Designing a minibinder against dephospho-CoA kinase

The target is dephospho-CoA kinase from an Elusimicrobiota bacterium.

Target sequence: MRLSTKAAAGLAALRRRKLLVGLTGPIGAGKSAALEEFARLGAFTVSADELARAVLTSPACYSRISKQFGPRVFLPDGSLDRKKLAAKVFRDRTARKKLESLLHPLIIEETIALISTTPKKTAIVDAPLLFETGLERHLHLTVCVTAPGKTRRRRCSGRGWPQGEFEARERAQLPAGEKEARADITLDNSGSRAALRARVKTLYGFLKITAER

Starting binder sequence: MDEERLERRKELLKDILGLEDDEMVEKVLRLAERLGEFMDENNDKNAKRLLKKFLERLGLEFTFEEFKEKFKEYFKKLREEEERERRRRRRRRR

Backbone model:
Amino acid sequence: MRLSTKAAAGLAALRRRKLLVGLTGPIGAGKSAALEEFARLGAFTVSADELARAVLTSPACYSRISKQFGPRVFLPDGSLDRKKLAAKVFRDRTARKKLESLLHPLIIEETIALISTTPKKTAIVDAPLLFETGLERHLHLTVCVTAPGKTRRRRCSGRGWPQGEFEARERAQLPAGEKEARADITLDNSGSRAALRARVKTLYGFLKITAER
Amino acid sequence: MDEERLERRKELLKDILGLEDDEMVEKVLRLAERLGEFMDENNDKNAKRLLKKFLERLGLEFTFEEFKEKFKEYFKKLREEEERERRRRRRRRR
């Protein structure tokens, strides 16, 4: 899955005006905690999961969703029944991949639009498929939140997942070590939340200086 | 730091880095300050990668080691200038 020519041009235009940072990390590393702290410090943050929900509530994708998944995933008022769609793709990896391919361009378009309208000079894009889609080539800097595998598994243990689910989700992504090697910066989250917040604060101070270009 | 002292520091750093843009020099000075903080929080690999990326964005081609040597020279000359300033003040008061 690769970015469209339009999306690439939009990111190029934004790069001239704003510092664009990609945030990634393996499952359980604490990427959302880092994103929250960036936002608290004044960065514009974009959560890919929240954007997926926003795109799915917009009619722009409905014709293609109807064609791919049938009309029964819609409510009588014409809006998308997200629970029925989720159920349809839950155990069907092929259906899930089709939905991802359909949504990803729309998510990127919405991300560009949101960044275009914020007065903030630094944008942190929460992109779990950062390297898989080649998005990183269109950003200034990439940051990988890291933690040891045992720590990440422990942090996920209260989620009610079936046995083997953590390993399955991890196998579906780039290996954690590859994310670390490809990212420009690693943010260690093996310790306390306060330690992570301090590391984010220091990095953000650096980013602010650069964004004032 | 007062305004006169800041301006002297920027002029000295412009000479050492071969730069003429005051805003660029201020950004480089602040980067150096943040590197000290960043190294306390993260390993040297992060500091080297960050510096490379930010210098590239600023149009500068210094390695991490070249940057350190330029700043060692800067701080040495800064101390020398401050010593001369103290001696001049003492002589005027006498």

All structures and outcomes here come from a predictive model rather than from measurement, and real binding may differ.

(1) The candidate L35S+E41Y is, by the model, about as likely to bind as the starting design, which remains the parent sequence. Both edits fall in the binder's second helix. Neither sequence settles reliably on the target, so there are no contacts to compare.

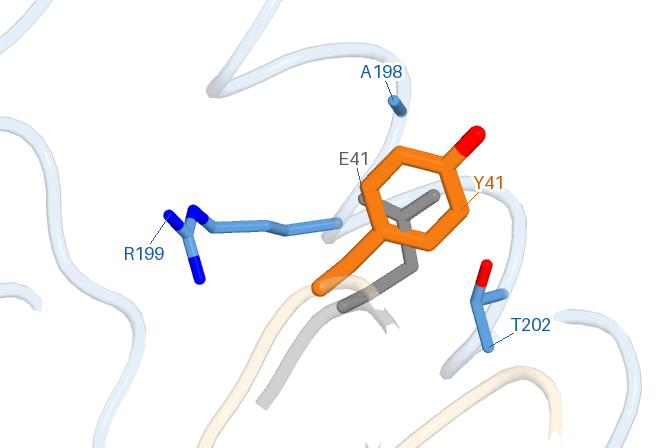
Binder edit E41Y beside target A198, R199 and T202, with the old side chain gray, the new one orange and target residues blue. In every panel, a dashed line is a polar contact in that particular model; the description keeps to bonds found in a majority of the models.

(2) F38L leaves the predicted chance of binding about the same and is not kept. Leucine replaces an aromatic ring in the second helix, but the binder's placement is uncertain with either residue.

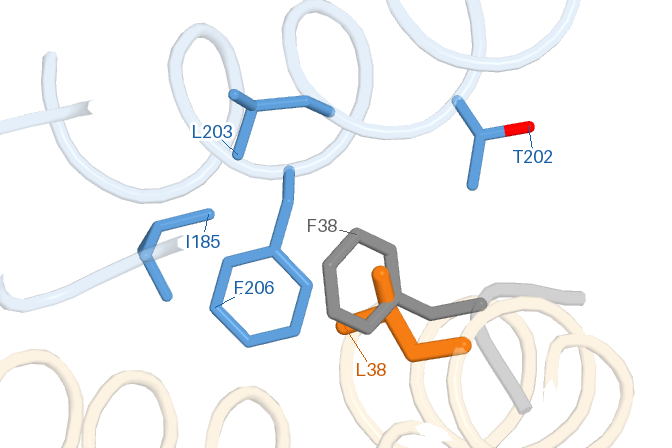
Binder edit F38L with target I185, T202, L203 and F206.

(3) With K53Y, the model finds the binder less likely to bind, and the edit is dropped. A bulky ring replaces a flexible, positive side chain in the third helix. Without a dependable pose, contacts cannot explain the decline.

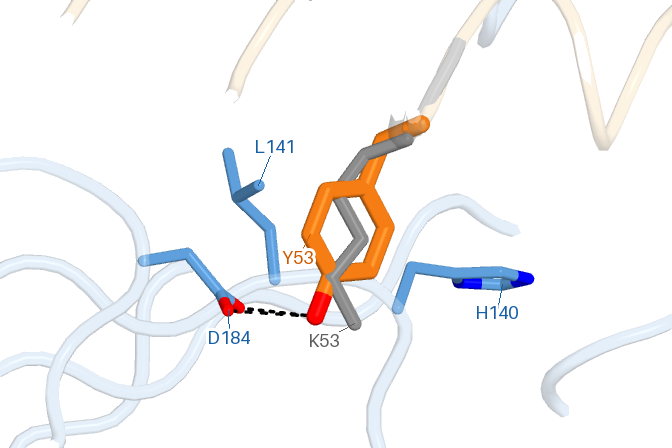
Binder edit K53Y with target H140, L141 and D184.

(4) R5V+N46E is more likely to bind, by the model, and becomes the parent sequence. The binder now has a defined position. Its E46, in the third helix, rests against target I185 and hydrogen-bonds to both the backbone and side chain of T186, while its V5, in the first helix, makes no lasting contact. A glutamate reaching a target strand is a plausible anchor, though neither edit is tested alone.

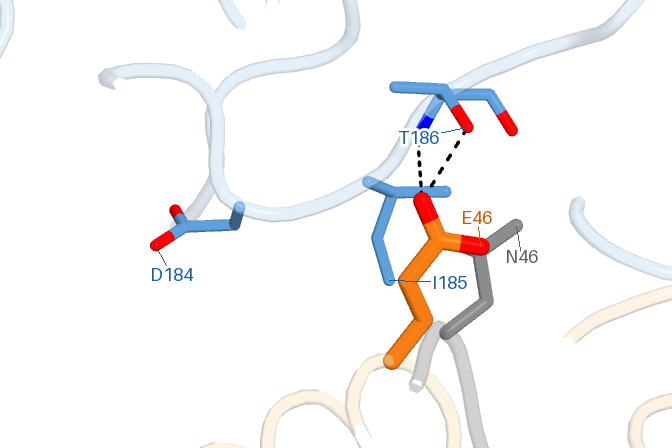
Binder edit N46E with target D184, I185 and T186.

(5) R34E makes little difference to the prediction and is not adopted. Binder R34, in the second helix, lies against target G205 and F206. Glutamate keeps both contacts and adds I209, while binder K27 gains a hydrogen bond to the backbone of target E212. Since the charge can be reversed, it probably matters little here.

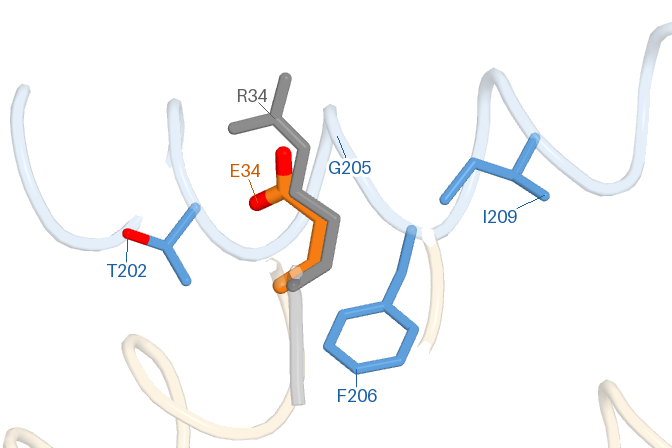
Binder edit R34E with target T202, G205, F206 and I209.

(6) F38L, made on the current parent sequence, is far less likely to bind in the model and is discarded. Binder F38 sits against target I185, T202 and F206, spanning a strand and a helix. With leucine, the reliable pose disappears, suggesting that this surface needs the ring's breadth as well as its hydrophobicity. The same edit in candidate 2 had no established interface to disrupt.

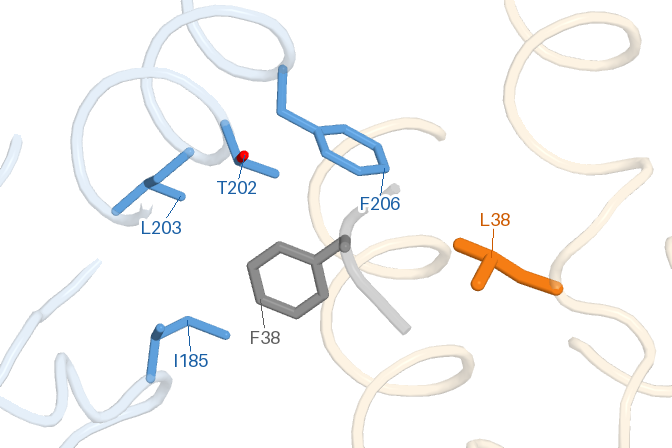
Binder edit F38L, laid onto the parent sequence's pose, with target I185, T202, L203 and F206.

(7) The model rates E41H+L58E as more likely to bind, making it the new parent sequence. Binder E41 hydrogen-bonds to target R199 and T202, whereas H41 only grazes them. In the binder's third helix, position 58 trades a faint contact with target R213 for faint ones with T210 and E212. Meanwhile, binder K27 gains a hydrogen bond to the target E212 backbone, and binder F38 exchanges target F206 for L203. These shifts do not clearly explain the gain, and neither edit can be credited separately.

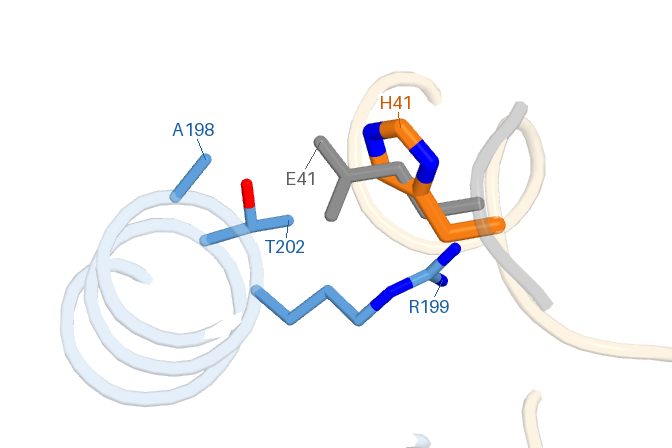
Binder edit E41H with target A198, R199 and T202.

(8) F38T+N42M makes predicted binding far less likely, and the parent sequence stays. Binder F38 contacts target I185 and L203, and binder N42, in a loop, hydrogen-bonds to the backbone of target T186. Threonine is much smaller than phenylalanine, and methionine lacks asparagine's amide. The model can no longer place the binder with confidence. Losing the ring fits candidate 6, although N42M may also contribute.

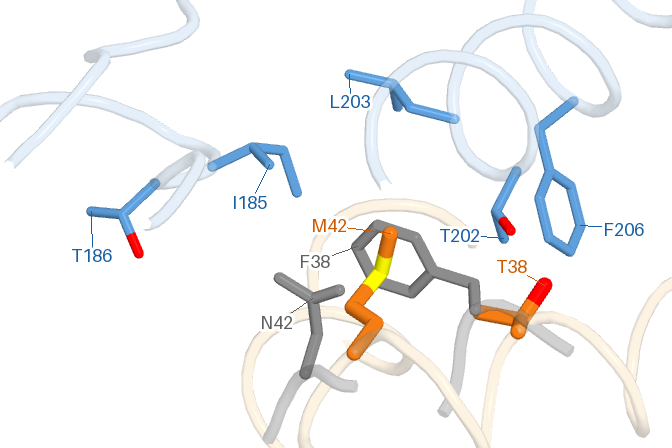
Binder edits F38T+N42M with target I185, T186, T202, L203 and F206.

(9) K53V is far more likely to bind, by the model, and is carried forward. Binder K53 touches target H140, L141 and D184, with a hydrogen bond to the H140 backbone and a salt bridge to D184. Valine keeps only the packing against H140. However, binder R49 takes over both polar interactions, and binder L50 gains contact with target I185. Some contacts are lost, including those of binder F38 with target L203 and binder E46 with the target T186 side chain. A compact residue probably lets its neighbors fit better, which would also agree with the poor result for bulky tyrosine in candidate 3.

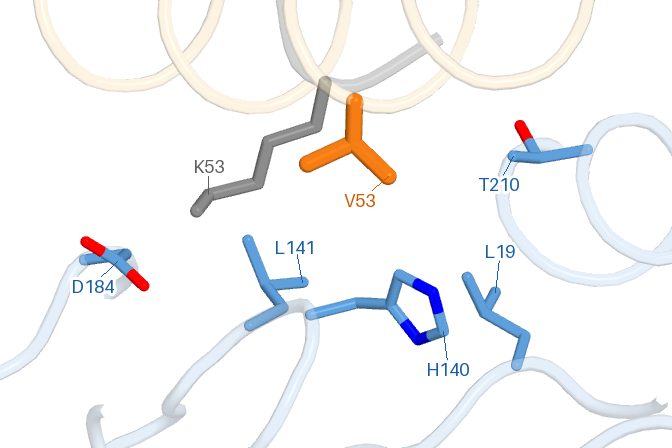
Binder edit K53V with target L19, H140, L141, D184 and T210.

(10) For D21E+E37D, the predicted likelihood of binding hardly moves, and neither edit is kept. Both preserve a negative charge. Binder position 21, in a loop, has no steady contact before or after, and position 37, in the second helix, only brushes target T202 with either side chain.

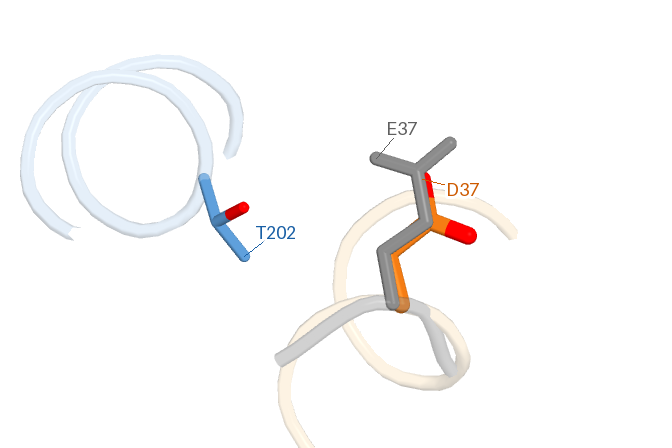
Binder edit E37D with target T202.

(11) L50A+E58F is less likely to bind, according to the model, and is set aside. Binder L50, in the third helix, fills a hydrophobic patch of target L141, I185, L203 and F206, of which alanine reaches only F206. Binder L31, L35 and F38 also lose contacts along the target helix. There are gains: binder F58 packs against target T210 and R213, binder H41 hydrogen-bonds to target R199, and binder V53 reaches target L141. An underfilled patch could outweigh these, though the pair cannot establish that.

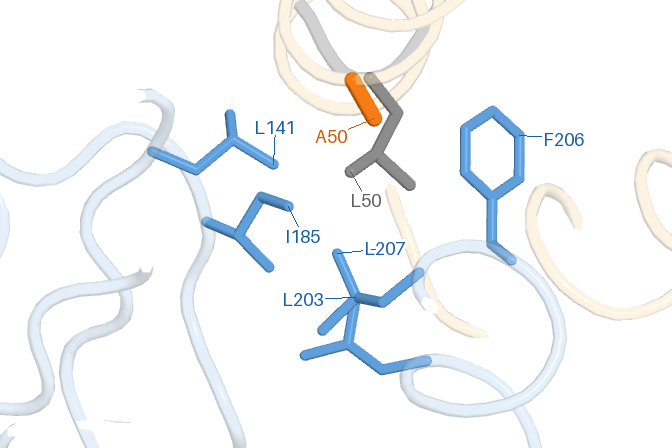
Binder edit L50A with target L141, I185, L203, F206 and L207.

(12) D21E+R92A is neither clearly more nor less likely to bind in the model, so the parent sequence stands. Neither the binder's loop position 21 nor position 92 in its fourth helix holds a target contact, before or after. Binder R57 gains packing against target H140 without evident benefit.

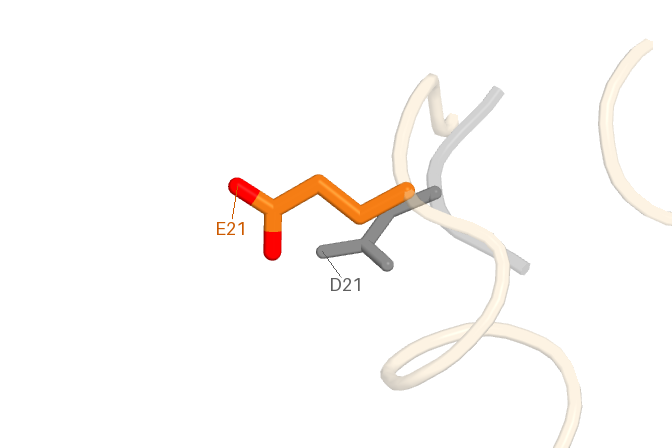
Binder edit D21E, with no target residue close enough to be drawn.

(13) E58F alone leaves the modelled chance of binding about level and is not retained. Binder E58 skims target T210, E212 and R213, while phenylalanine lies more fully against T210 and R213. Binder K27 adds a salt bridge to target E212, and binder R57 adds packing on target R213, yet the extra contacts bring no advantage. This points toward L50A as the cause of the decline in candidate 11, although it is not tested alone.

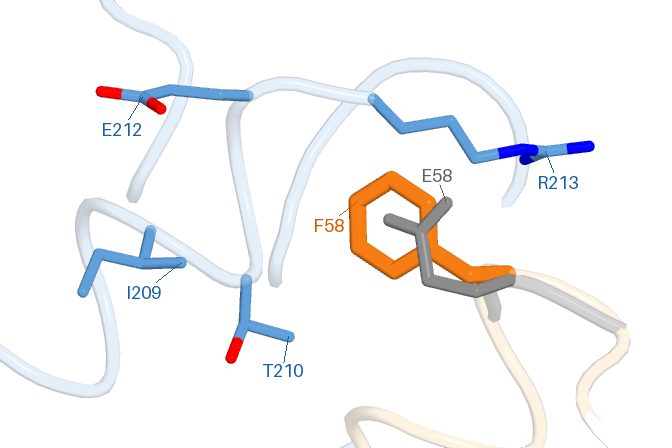
Binder edit E58F with target I209, T210, E212 and R213.

(14) With R34A, the binder is about as likely to bind as before, by the model, and the edit is not taken up. Alanine loses arginine's contact with target G205 but keeps F206. Binder F38 picks up target L203, and binder R57 picks up target H140. Together with candidate 5, this suggests that position 34 needs neither length nor a particular charge.

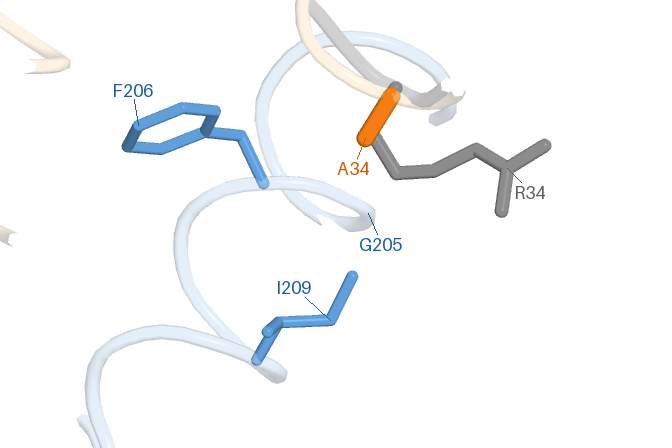
Binder edit R34A with target G205, F206 and I209.

(15) The model sees no real change with K45R, and lysine stays. Binder K45, in the third helix, has no stable contact, and arginine only just reaches target A183 and D184. Binder F38 loses its contact with target T202. Bringing a positive charge near an aspartate seems to offer little when the contact is so slight.

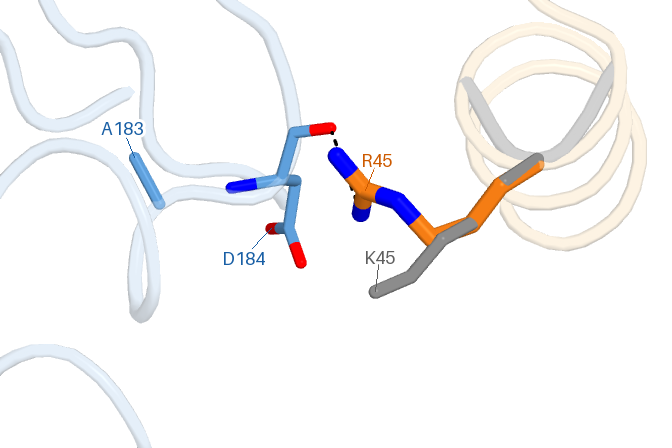
Binder edit K45R with target A183 and D184.

(16) E37D+E58F comes out less likely to bind in the model and is not kept. Binder position 37 still grazes target T202, and binder F58 again lies against target T210 and R213, but binder K27 loses its packing on target I209. That small loss is an uncertain explanation. Each edit appeared harmless earlier, in candidates 10 and 13, so effects need not add up. This also calls for caution in blaming candidate 11 on L50A alone.

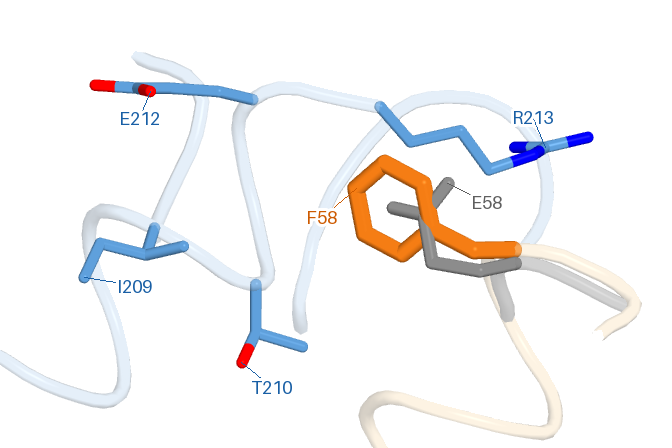
Binder edit E58F with target I209, T210, E212 and R213.

The best design is candidate 9, which carries R5V+E41H+N46E+K53V+L58E. By the model, it is far more likely to bind than the starting design, and its interface is confidently predicted.

Final binder sequence: MDEEVLERRKELLKDILGLEDDEMVEKVLRLAERLGEFMDHNNDKEAKRLLKVFLEREGLEFTFEEFKEKFKEYFKKLREEEERERRRRRRRRR

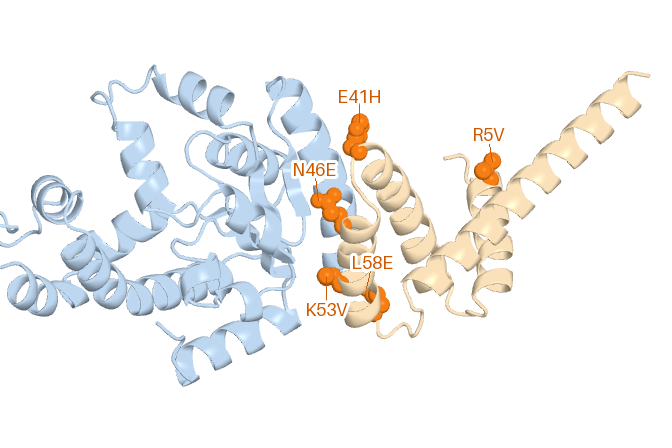
The final complex, with the target pale blue, the binder pale orange and side chains that differ from the start as orange spheres.

The predictions favor a binder whose second and third helices cover the hydrophobic surface formed by target L141, I185, L203, F206 and I209. The best evidence is for an aromatic ring at binder position 38, against target I185 and T202. A substantial hydrophobic side chain such as leucine also appears useful at binder position 50, and binder L31, L35 and F54 gather around target F206. At binder position 53, the model prefers compact valine against target H140.

Polar contacts border this core. Binder E46 and R49 hydrogen-bond to the backbones of target T186 and H140, respectively, and R49 forms a salt bridge with target D184. Binder R57 hydrogen-bonds to target R15, H140 and T210, binder K27 and R30 engage target E212, and binder H41 rests on target R199. These contacts describe the modelled interface, but their individual worth is untested.

Binder positions 21, 34, 45 and 92 tolerate the replacements tried, and extra packing at position 58 brings no predicted gain. The predictions argue against shrinking F38, against a long or bulky residue at position 53, probably against shrinking L50, and against assuming that edits tolerated separately will be tolerated together.